User: The target is a DUF4176 domain-containing protein from Allobaculum stercoricanis: MKDFLPLGTIVTLKGGSKRVMIVGRLQQETNNQMIYDYSAVCWPEGMIDSKQVYLFNHEDLAMIWFIGYQDQEEFEVRASLERECSKLNRQSTSL

The starting binder is an antibody Fv: VH: QVQLKESGPGLVAPSQSLSITCTVSGFSETVYFDNWVRQPPGKGLEWLGMISSDDIIYYNSALKSRLSISKDNSKSQVFLKMNSLHTDDTARYYCARMIDPRKIYWGQGTTLTVSS VL: DIQMTQSPASLSASVGETVTITCRASGNIFTMLAWYQQKQGKSPQLLVYYADKLADGVPSRFSGSGSGTQYSLKINSLQPEDFGSYYCQHLGWPPLTFGGGTKLEIK

Predicted starting complex, target first:
Amino acid sequence: MKDFLPLGTIVTLKGGSKRVMIVGRLQQETNNQMIYDYSAVCWPEGMIDSKQVYLFNHEDLAMIWFIGYQDQEEFEVRASLERECSKLNRQSTSL
Amino acid sequence: QVQLKESGPGLVAPSQSLSITCTVSGFSETVYFDNWVRQPPGKGLEWLGMISSDDIIYYNSALKSRLSISKDNSKSQVFLKMNSLHTDDTARYYCARMIDPRKIYWGQGTTLTVSS
Amino acid sequence: DIQMTQSPASLSASVGETVTITCRASGNIFTMLAWYQQKQGKSPQLLVYYADKLADGVPSRFSGSGSGTQYSLKINSLQPEDFGSYYCQHLGWPPLTFGGGTKLEIK
Repeated sequence: MKDFLPLGTIVTLKGGSKRVMIVGRLQQETNNQMIYDYSAVCWPEGMIDSKQVYLFNHEDLAMIWFIGYQDQEEFEVRASLERECSKLNRQSTSL
Repeated sequence: QVQLKESGPGLVAPSQSLSITCTVSGFSETVYFDNWVRQPPGKGLEWLGMISSDDIIYYNSALKSRLSISKDNSKSQVFLKMNSLHTDDTARYYCARMIDPRKIYWGQGTTLTVSS
Repeated sequence: DIQMTQSPASLSASVGETVTITCRASGNIFTMLAWYQQKQGKSPQLLVYYADKLADGVPSRFSGSGSGTQYSLKINSLQPEDFGSYYCQHLGWPPLTFGGGTKLEIK
């Protein structure tokens, strides 16, 4: 079961030193139909170029530097994303 | 091969200060977090604090008035200092370097006894 | 700050039995949890990271699970070398708090 981080969360990824800020969750890359847990932009620079975002999965995290804001609205969206993620995982099993 | 080695005084009197050095070798990563952890005899592990490769320092809030963590990159060393020692500070002290949750390297630890 | 409540504090079991150790976090830790094994006189050794990923060289009889605030370590078919102490640790952000530990003893 995915346990998505809130938007605005700042992390580093394994194999890299740059901090990034999560700006999207359950993101589809249009080129190869890949679906990633997160999209992020550089910290603290933000979105300098709208085409340059990081795409990665929860298992790519190294360290969390800041947990983003959480409230009832965020929890409800998170629950919806977790259901959608479960549905996509069923589709990826050899149909 | 990454190796961490703690060295410290072994025996210290109450009210004195502790200084422990962690020497790191065989490491090539540029982003990491150096942690200090202690374990009293027969008891569990207690996280004391950490220092990042970018010199950001975090302390266990219950101990932070007595703790100081620092490093010397030129010698590949990390230091733990603790003031106003009590007999309850008797423990094995470990350093541990974390790159990410999968890559955590532990030293063998060094024993501190605080005895009057 | 996140607090980790680990249970049981001690556990007696026989070779071949299956045991489960639990950790509860005081808030969501987003699967950023490790499990360690510690043999007496030795440093902790990583068993599980990201709550359910086995570290290299760890036998498949070990498994981790959980999300949110509830996490478990399961050891299937205990072997003589599995006796020792086990700790969970929050690895997401400081403080990187440990659970209180579980001493697993041979019955």

Where do they meet?

Advisor: VH lies against target Lys14, Ser17 and a strand carrying Ala62, Met63 and Trp65. VL covers the target's Asp3 to Pro6 loop, His58, Glu59, Leu61, Ile64, Ile67 and Arg78. Numbering is sequential along each chain. All structures and binding effects here are computed predictions, not measurements. Each variant is compared with the parent, the best design so far.

User: Weaker or stronger: the binder with VH Y58L?

Advisor: Neither, as predicted, so the parent stays. Tyr58 in CDR-H2 only grazes target Trp65, and leucine makes no lasting contact. There seems to be little to lose.

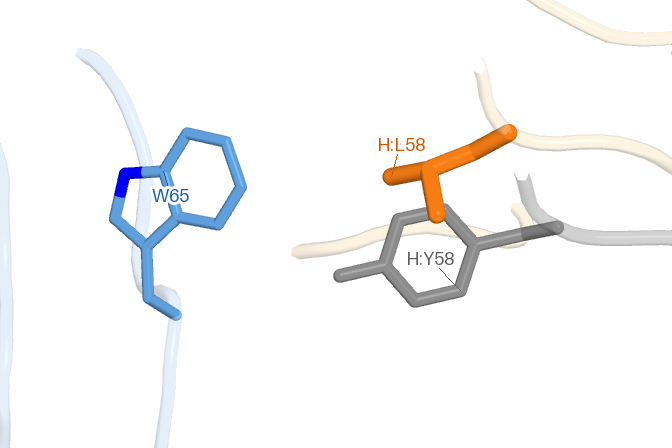
VH Y58L beside target Trp65, with the old side chain gray, the new one orange and target residues blue. Only one of the repeated predictions is pictured each time, with dashes for its possible hydrogen bonds; the text follows the consensus of the predictions, so the two can differ.

User: Is the VL L96F variant predicted to be the better binder?

Advisor: Yes, predicted better, and it becomes the parent. Leu96 in CDR-L3 has no steady hold on the target, whereas phenylalanine packs against target Met63, a plausible partner for an aromatic ring. Elsewhere, VL Lys53 reaches target Glu59 and VH Phe33 leaves target Trp65.

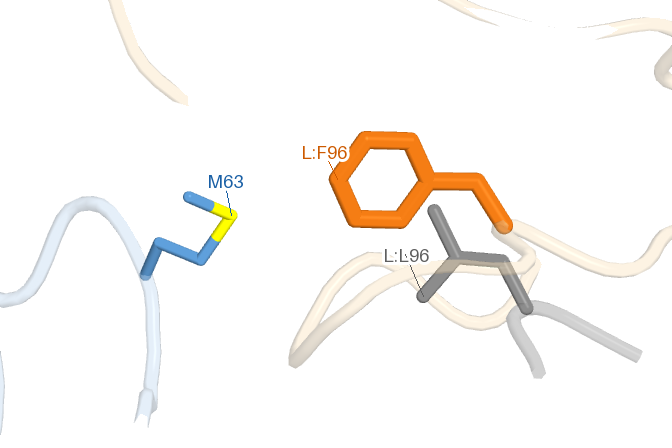
VL L96F with target Met63.

User: What's the likely effect of VH F33L?

Advisor: Likely a loss in binding, so it is dropped. Both residues at this CDR-H1 position touch target Met63, and VH Asp100 and Pro101 even gain contact with target Ala62. The contacts don't explain the loss, though a broad ring may fit better than leucine's smaller, branched side chain.

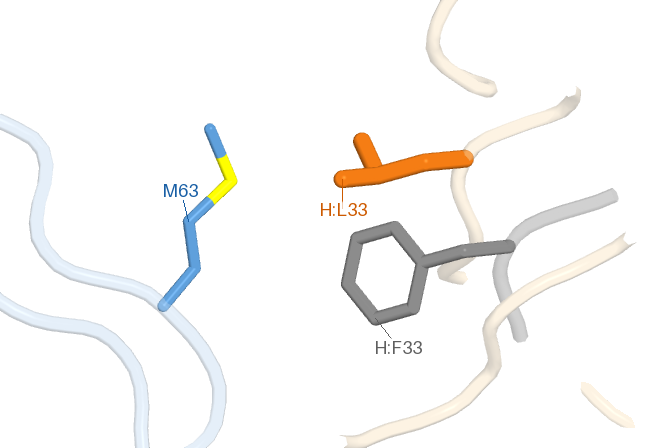
VH F33L with target Met63.

User: Does VL F30A leave binding intact?

Advisor: No, it is predicted to impair binding severely, and Phe30 stays. This CDR-L1 ring nestles against target Leu5, Pro6 and Ile67, while its backbone hydrogen-bonds to target His58. With alanine, the complex cannot be placed reliably. A methyl group probably leaves that hydrophobic patch unfilled.

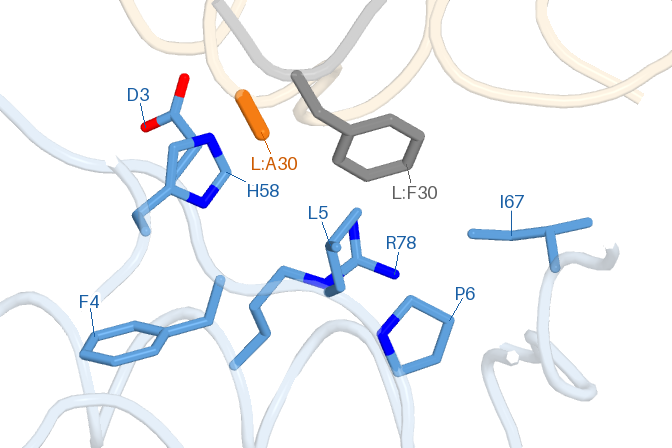
VL F30A among target Phe4, Leu5, Pro6, His58 and Ile67.

User: Weaker or stronger with VL F96M?

Advisor: Predicted to be neither, so Phe96 remains. Methionine only brushes target Met63, where the ring packs, and VH Pro101 picks up target Ala62. An aromatic ring thus seems optional, and direct Met63 contact may not be the whole reason phenylalanine beats leucine.

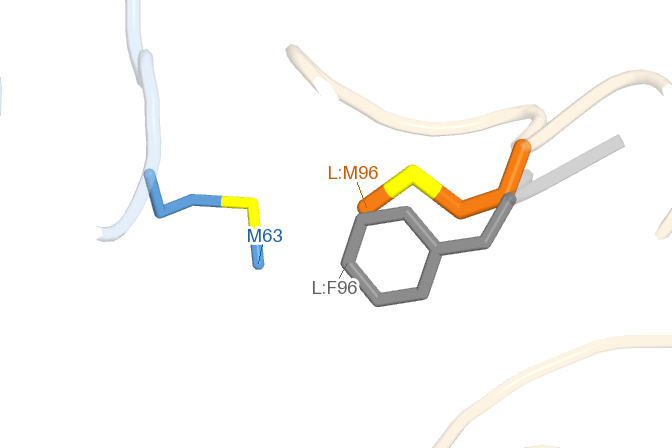
VL F96M with target Met63.

User: Is VL G92V predicted to bind better?

Advisor: No, predicted worse, and it is set aside. Gly92 in CDR-L3 forms a backbone-to-backbone hydrogen bond with target Ile64. Valine gives that up and leans on target Ile67. VL Met32 and Trp93 gain target Ile64 and Phe66 respectively, while VL Lys53 loses target Glu59. A branched side chain may disturb the loop's close approach to the strand.

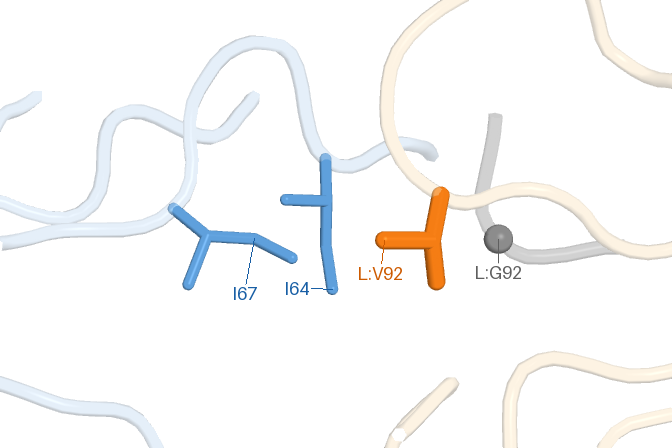
VL G92V with target Ile64 and Ile67.

User: What's the likely effect of VL W93E?

Advisor: Likely a gain in binding, making this the new parent. Trp93 in CDR-L3 rests on target Ile64 and Ile67. Glutamate lies along Phe66 and Ile67 and hydrogen-bonds to the Ile67 backbone, suggesting that a slim side chain with an acceptor at its tip suits this spot.

The wider interface shifts too. VH Phe33 and Met50 gain target Trp65, and VH Ile56 gains target Arg19. VL Gly68 and Gly92 lose their backbone bonds to target Asp3 and Ile64, so the Gly92 bond appears dispensable, and its loss alone may not explain the valine result.

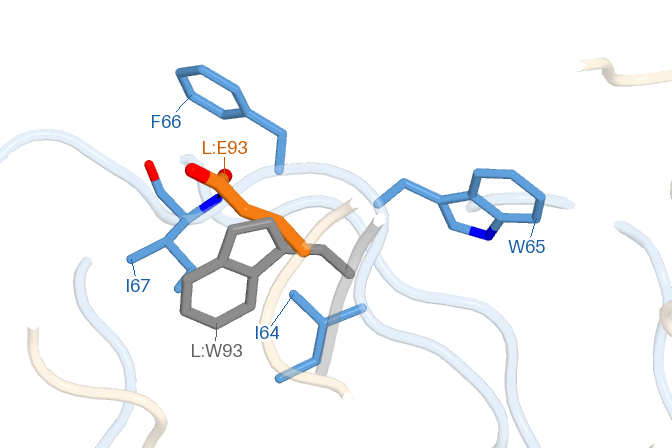
VL W93E with target Ile64, Trp65, Phe66 and Ile67, the old binder overlaid on the new pose.

User: Does VL Y50R leave binding intact?

Advisor: Yes, predicted essentially untouched, and the parent stands. Tyr50 in CDR-L2 packs against target Lys14 and Glu59 and hydrogen-bonds to the backbone of Glu59 and Leu61. Arginine loses the packing but bonds to the backbone of His58 and Leu61, which may compensate. VH Asp100 also leaves target Ala62.

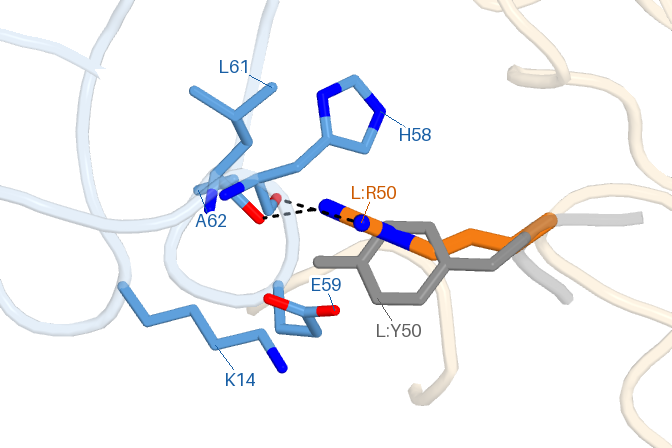
VL Y50R with target Lys14, His58, Glu59 and Leu61.

User: Weaker or stronger with VH Y58F?

Advisor: Neither, by prediction, so it isn't kept. In the current parent Tyr58 packs against target Trp65, and phenylalanine does the same, so the hydroxyl appears unnecessary. VH Met50 and Ile56 lose target Trp65 and Arg19 respectively, with no evident cost.

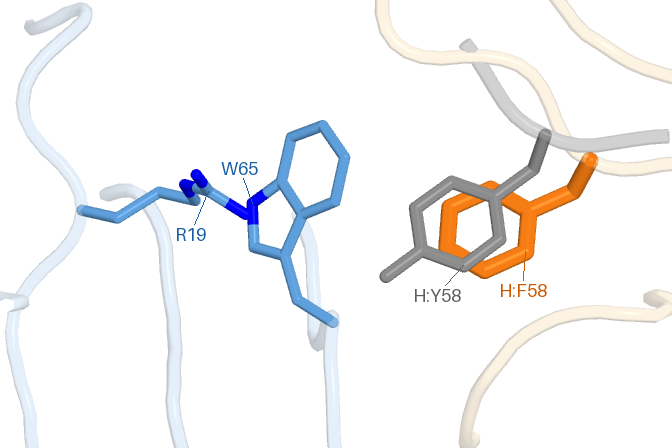
VH Y58F with target Arg19 and Trp65.

User: Is the VL P94A variant predicted to be the better binder?

Advisor: No, predicted comparable, and Pro94 stays. This CDR-L3 proline sits against target Trp65. Alanine loses that contact but has the backbone NH that proline lacks, and it forms a main-chain hydrogen bond with target Ile64, as does VL Leu91. Packing and hydrogen bonding may roughly trade off.

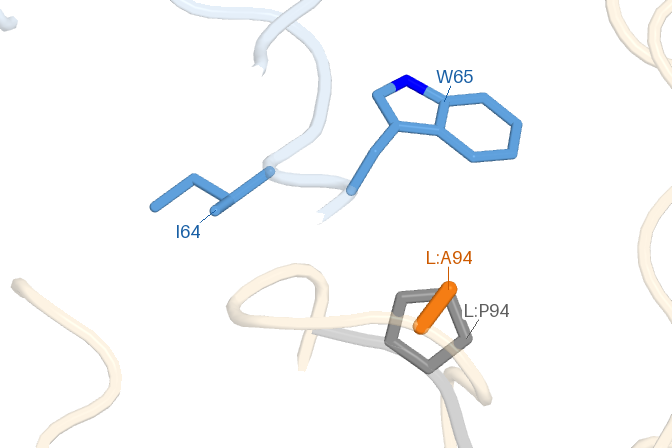
VL P94A with target Ile64 and Trp65.

User: What's the likely effect of VH Y58S?

Advisor: Likely no real change, so the parent is retained. Small, polar serine no longer keeps contact with target Trp65. Together with the leucine and phenylalanine variants, this suggests the position contributes little even when it touches the target.

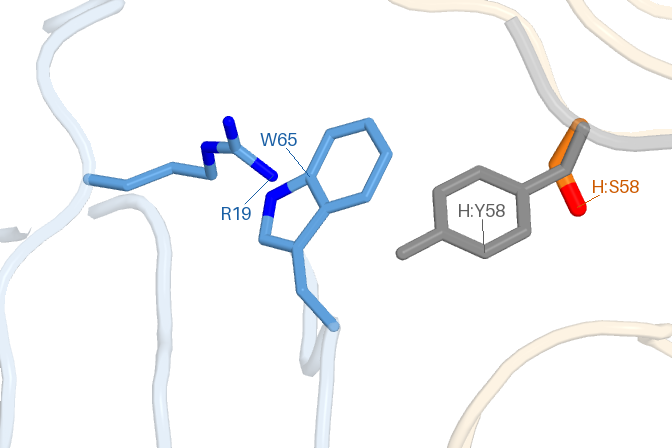
VH Y58S with target Arg19 and Trp65.

User: Does VL P94F leave binding intact?

Advisor: Yes, it is expected to bind about as well, and it isn't adopted. Phenylalanine keeps proline's packing on target Trp65 and adds the main-chain bond to target Ile64. However, VH Phe33 and Ile56 lose Trp65 as other contacts rearrange, so the ring may simply be displacing existing partners.

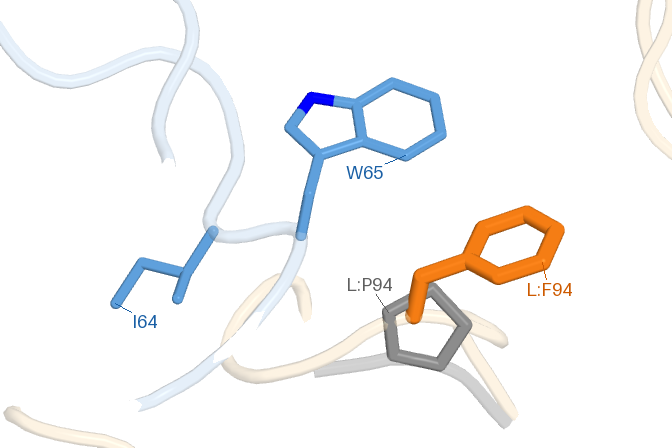
VL P94F with target Ile64 and Trp65.

User: Weaker or stronger with VL T31Y?

Advisor: Neither is predicted, so Thr31 remains. In the parent this CDR-L1 residue only skims target His58. The longer tyrosine reaches target Asp3, packing against it and hydrogen-bonding to its backbone. Contacts near the chain's end, which may be mobile, seem to add little.

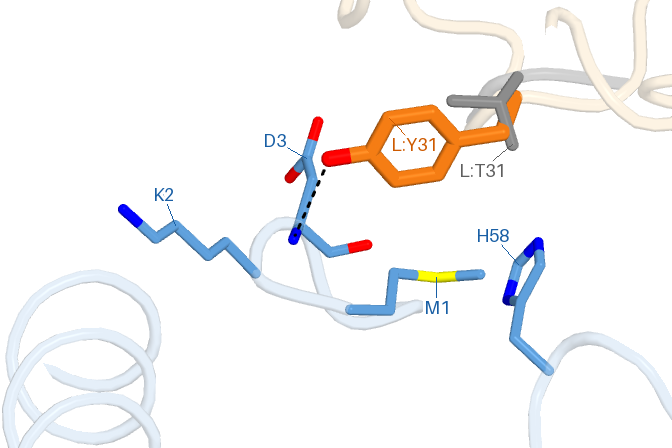
VL T31Y with target Met1, Lys2, Asp3 and His58.

User: Is VL F30K predicted to bind better?

Advisor: No, predicted much worse, and it is discarded. Phe30 now packs against target Asp3 through Pro6, Ile67 and Arg78, and keeps its backbone bond to His58. Lysine, like alanine, yields no dependable model of the complex. Length evidently cannot replace the ring, and a positive charge probably suits this largely nonpolar pocket poorly.

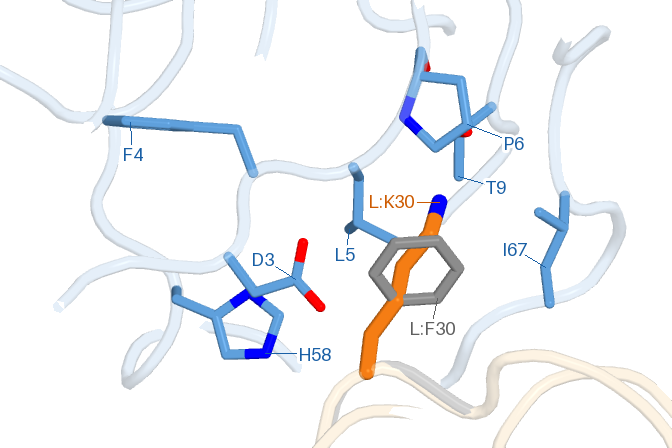
VL F30K with target Phe4, Leu5, Pro6 and Ile67, the variant overlaid on the parent's pose.

User: What's the likely effect of VH V31Y?

Advisor: Likely little difference, and Val31 stays. This CDR-H1 valine touches target Gly16 and Ser17, and tyrosine extends the contact to Gly15. That glycine-rich loop presumably offers a larger ring little to grip.

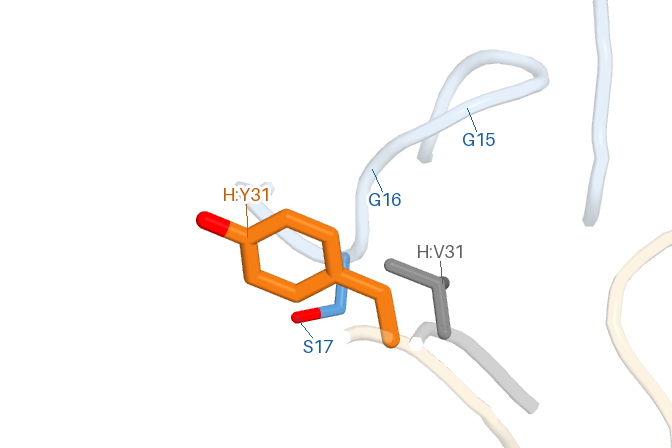
VH V31Y with target Gly15, Gly16 and Ser17.

User: Does VL Y50Q leave binding intact?

Advisor: Yes, modelled binding is much the same, so Tyr50 is kept. Glutamine hydrogen-bonds to target Lys14 instead of packing against it and loses target Glu59, while VH Asp100 again leaves target Ala62. Tyrosine, arginine and glutamine all bond to the target's Leu61 backbone, which may be why they are interchangeable.

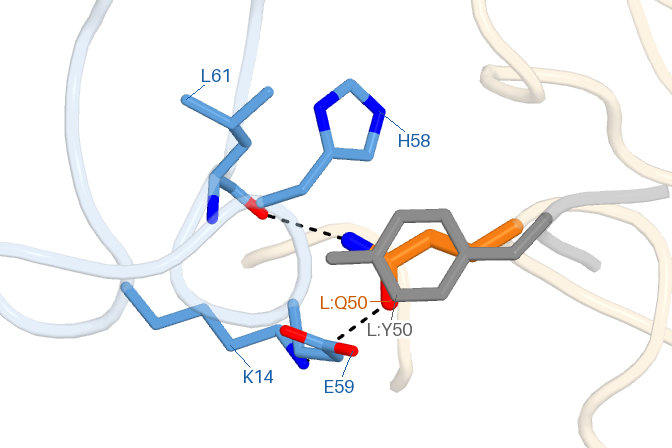
VL Y50Q with target Lys14, His58, Glu59 and Leu61.

User: Weaker or stronger with VL N28D?

Advisor: Predicted stronger, and it is carried forward. Asn28 in CDR-L1 hydrogen-bonds to target Asp3. Aspartate, nearly the same shape but charged, forms a salt bridge with target Arg78 instead. It also sits near the like charge of Asp3, but the attraction apparently outweighs that repulsion.

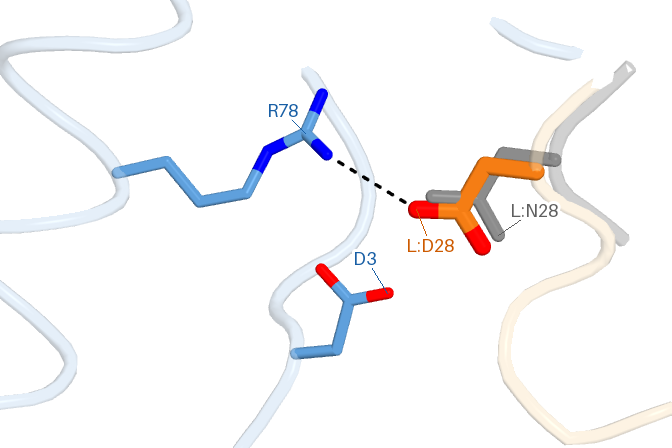
VL N28D with target Asp3 and Arg78.

User: Which design comes out best?

Advisor: The one with VL N28D+W93E+L96F and an unchanged VH: VH: QVQLKESGPGLVAPSQSLSITCTVSGFSETVYFDNWVRQPPGKGLEWLGMISSDDIIYYNSALKSRLSISKDNSKSQVFLKMNSLHTDDTARYYCARMIDPRKIYWGQGTTLTVSS VL: DIQMTQSPASLSASVGETVTITCRASGDIFTMLAWYQQKQGKSPQLLVYYADKLADGVPSRFSGSGSGTQYSLKINSLQPEDFGSYYCQHLGEPPFTFGGGTKLEIK

It is predicted to bind far better than the starting design, although its modelled interface is only moderately certain.

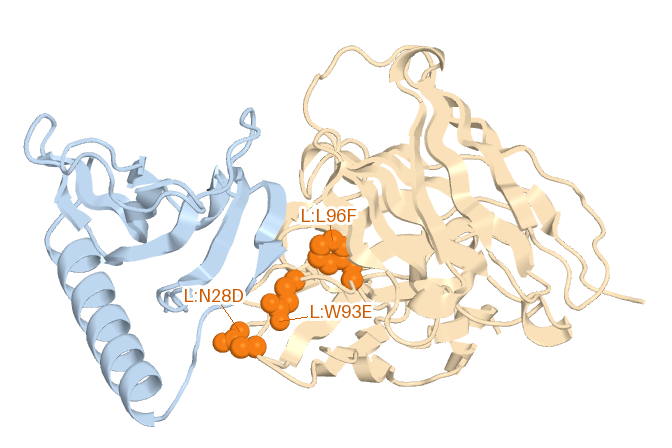
The final complex, with the target pale blue, the binder pale orange and the changed side chains as orange spheres.

User: What does this target want from a binder?

Advisor: Above all, the predictions favor a large hydrophobic ring at VL position 30, against target Leu5, Pro6 and Ile67. They also favor aspartate at VL 28 to pair with target Arg78, and glutamate at VL 93 to reach the target's Ile67 backbone. Around target Met63, they prefer phenylalanine at VH 33 and phenylalanine or methionine at VL 96.

VL 50 accepts varied side chains able to hydrogen-bond to the target's Leu61 backbone. Positions 31 and 58 of VH and 31 and 94 of VL tolerate the changes tried, with no predicted gain from extra contacts.

The predictions argue against a small or positively charged residue at VL 30, leucine at VH 33, and replacing VL Gly92 with a branched residue such as valine.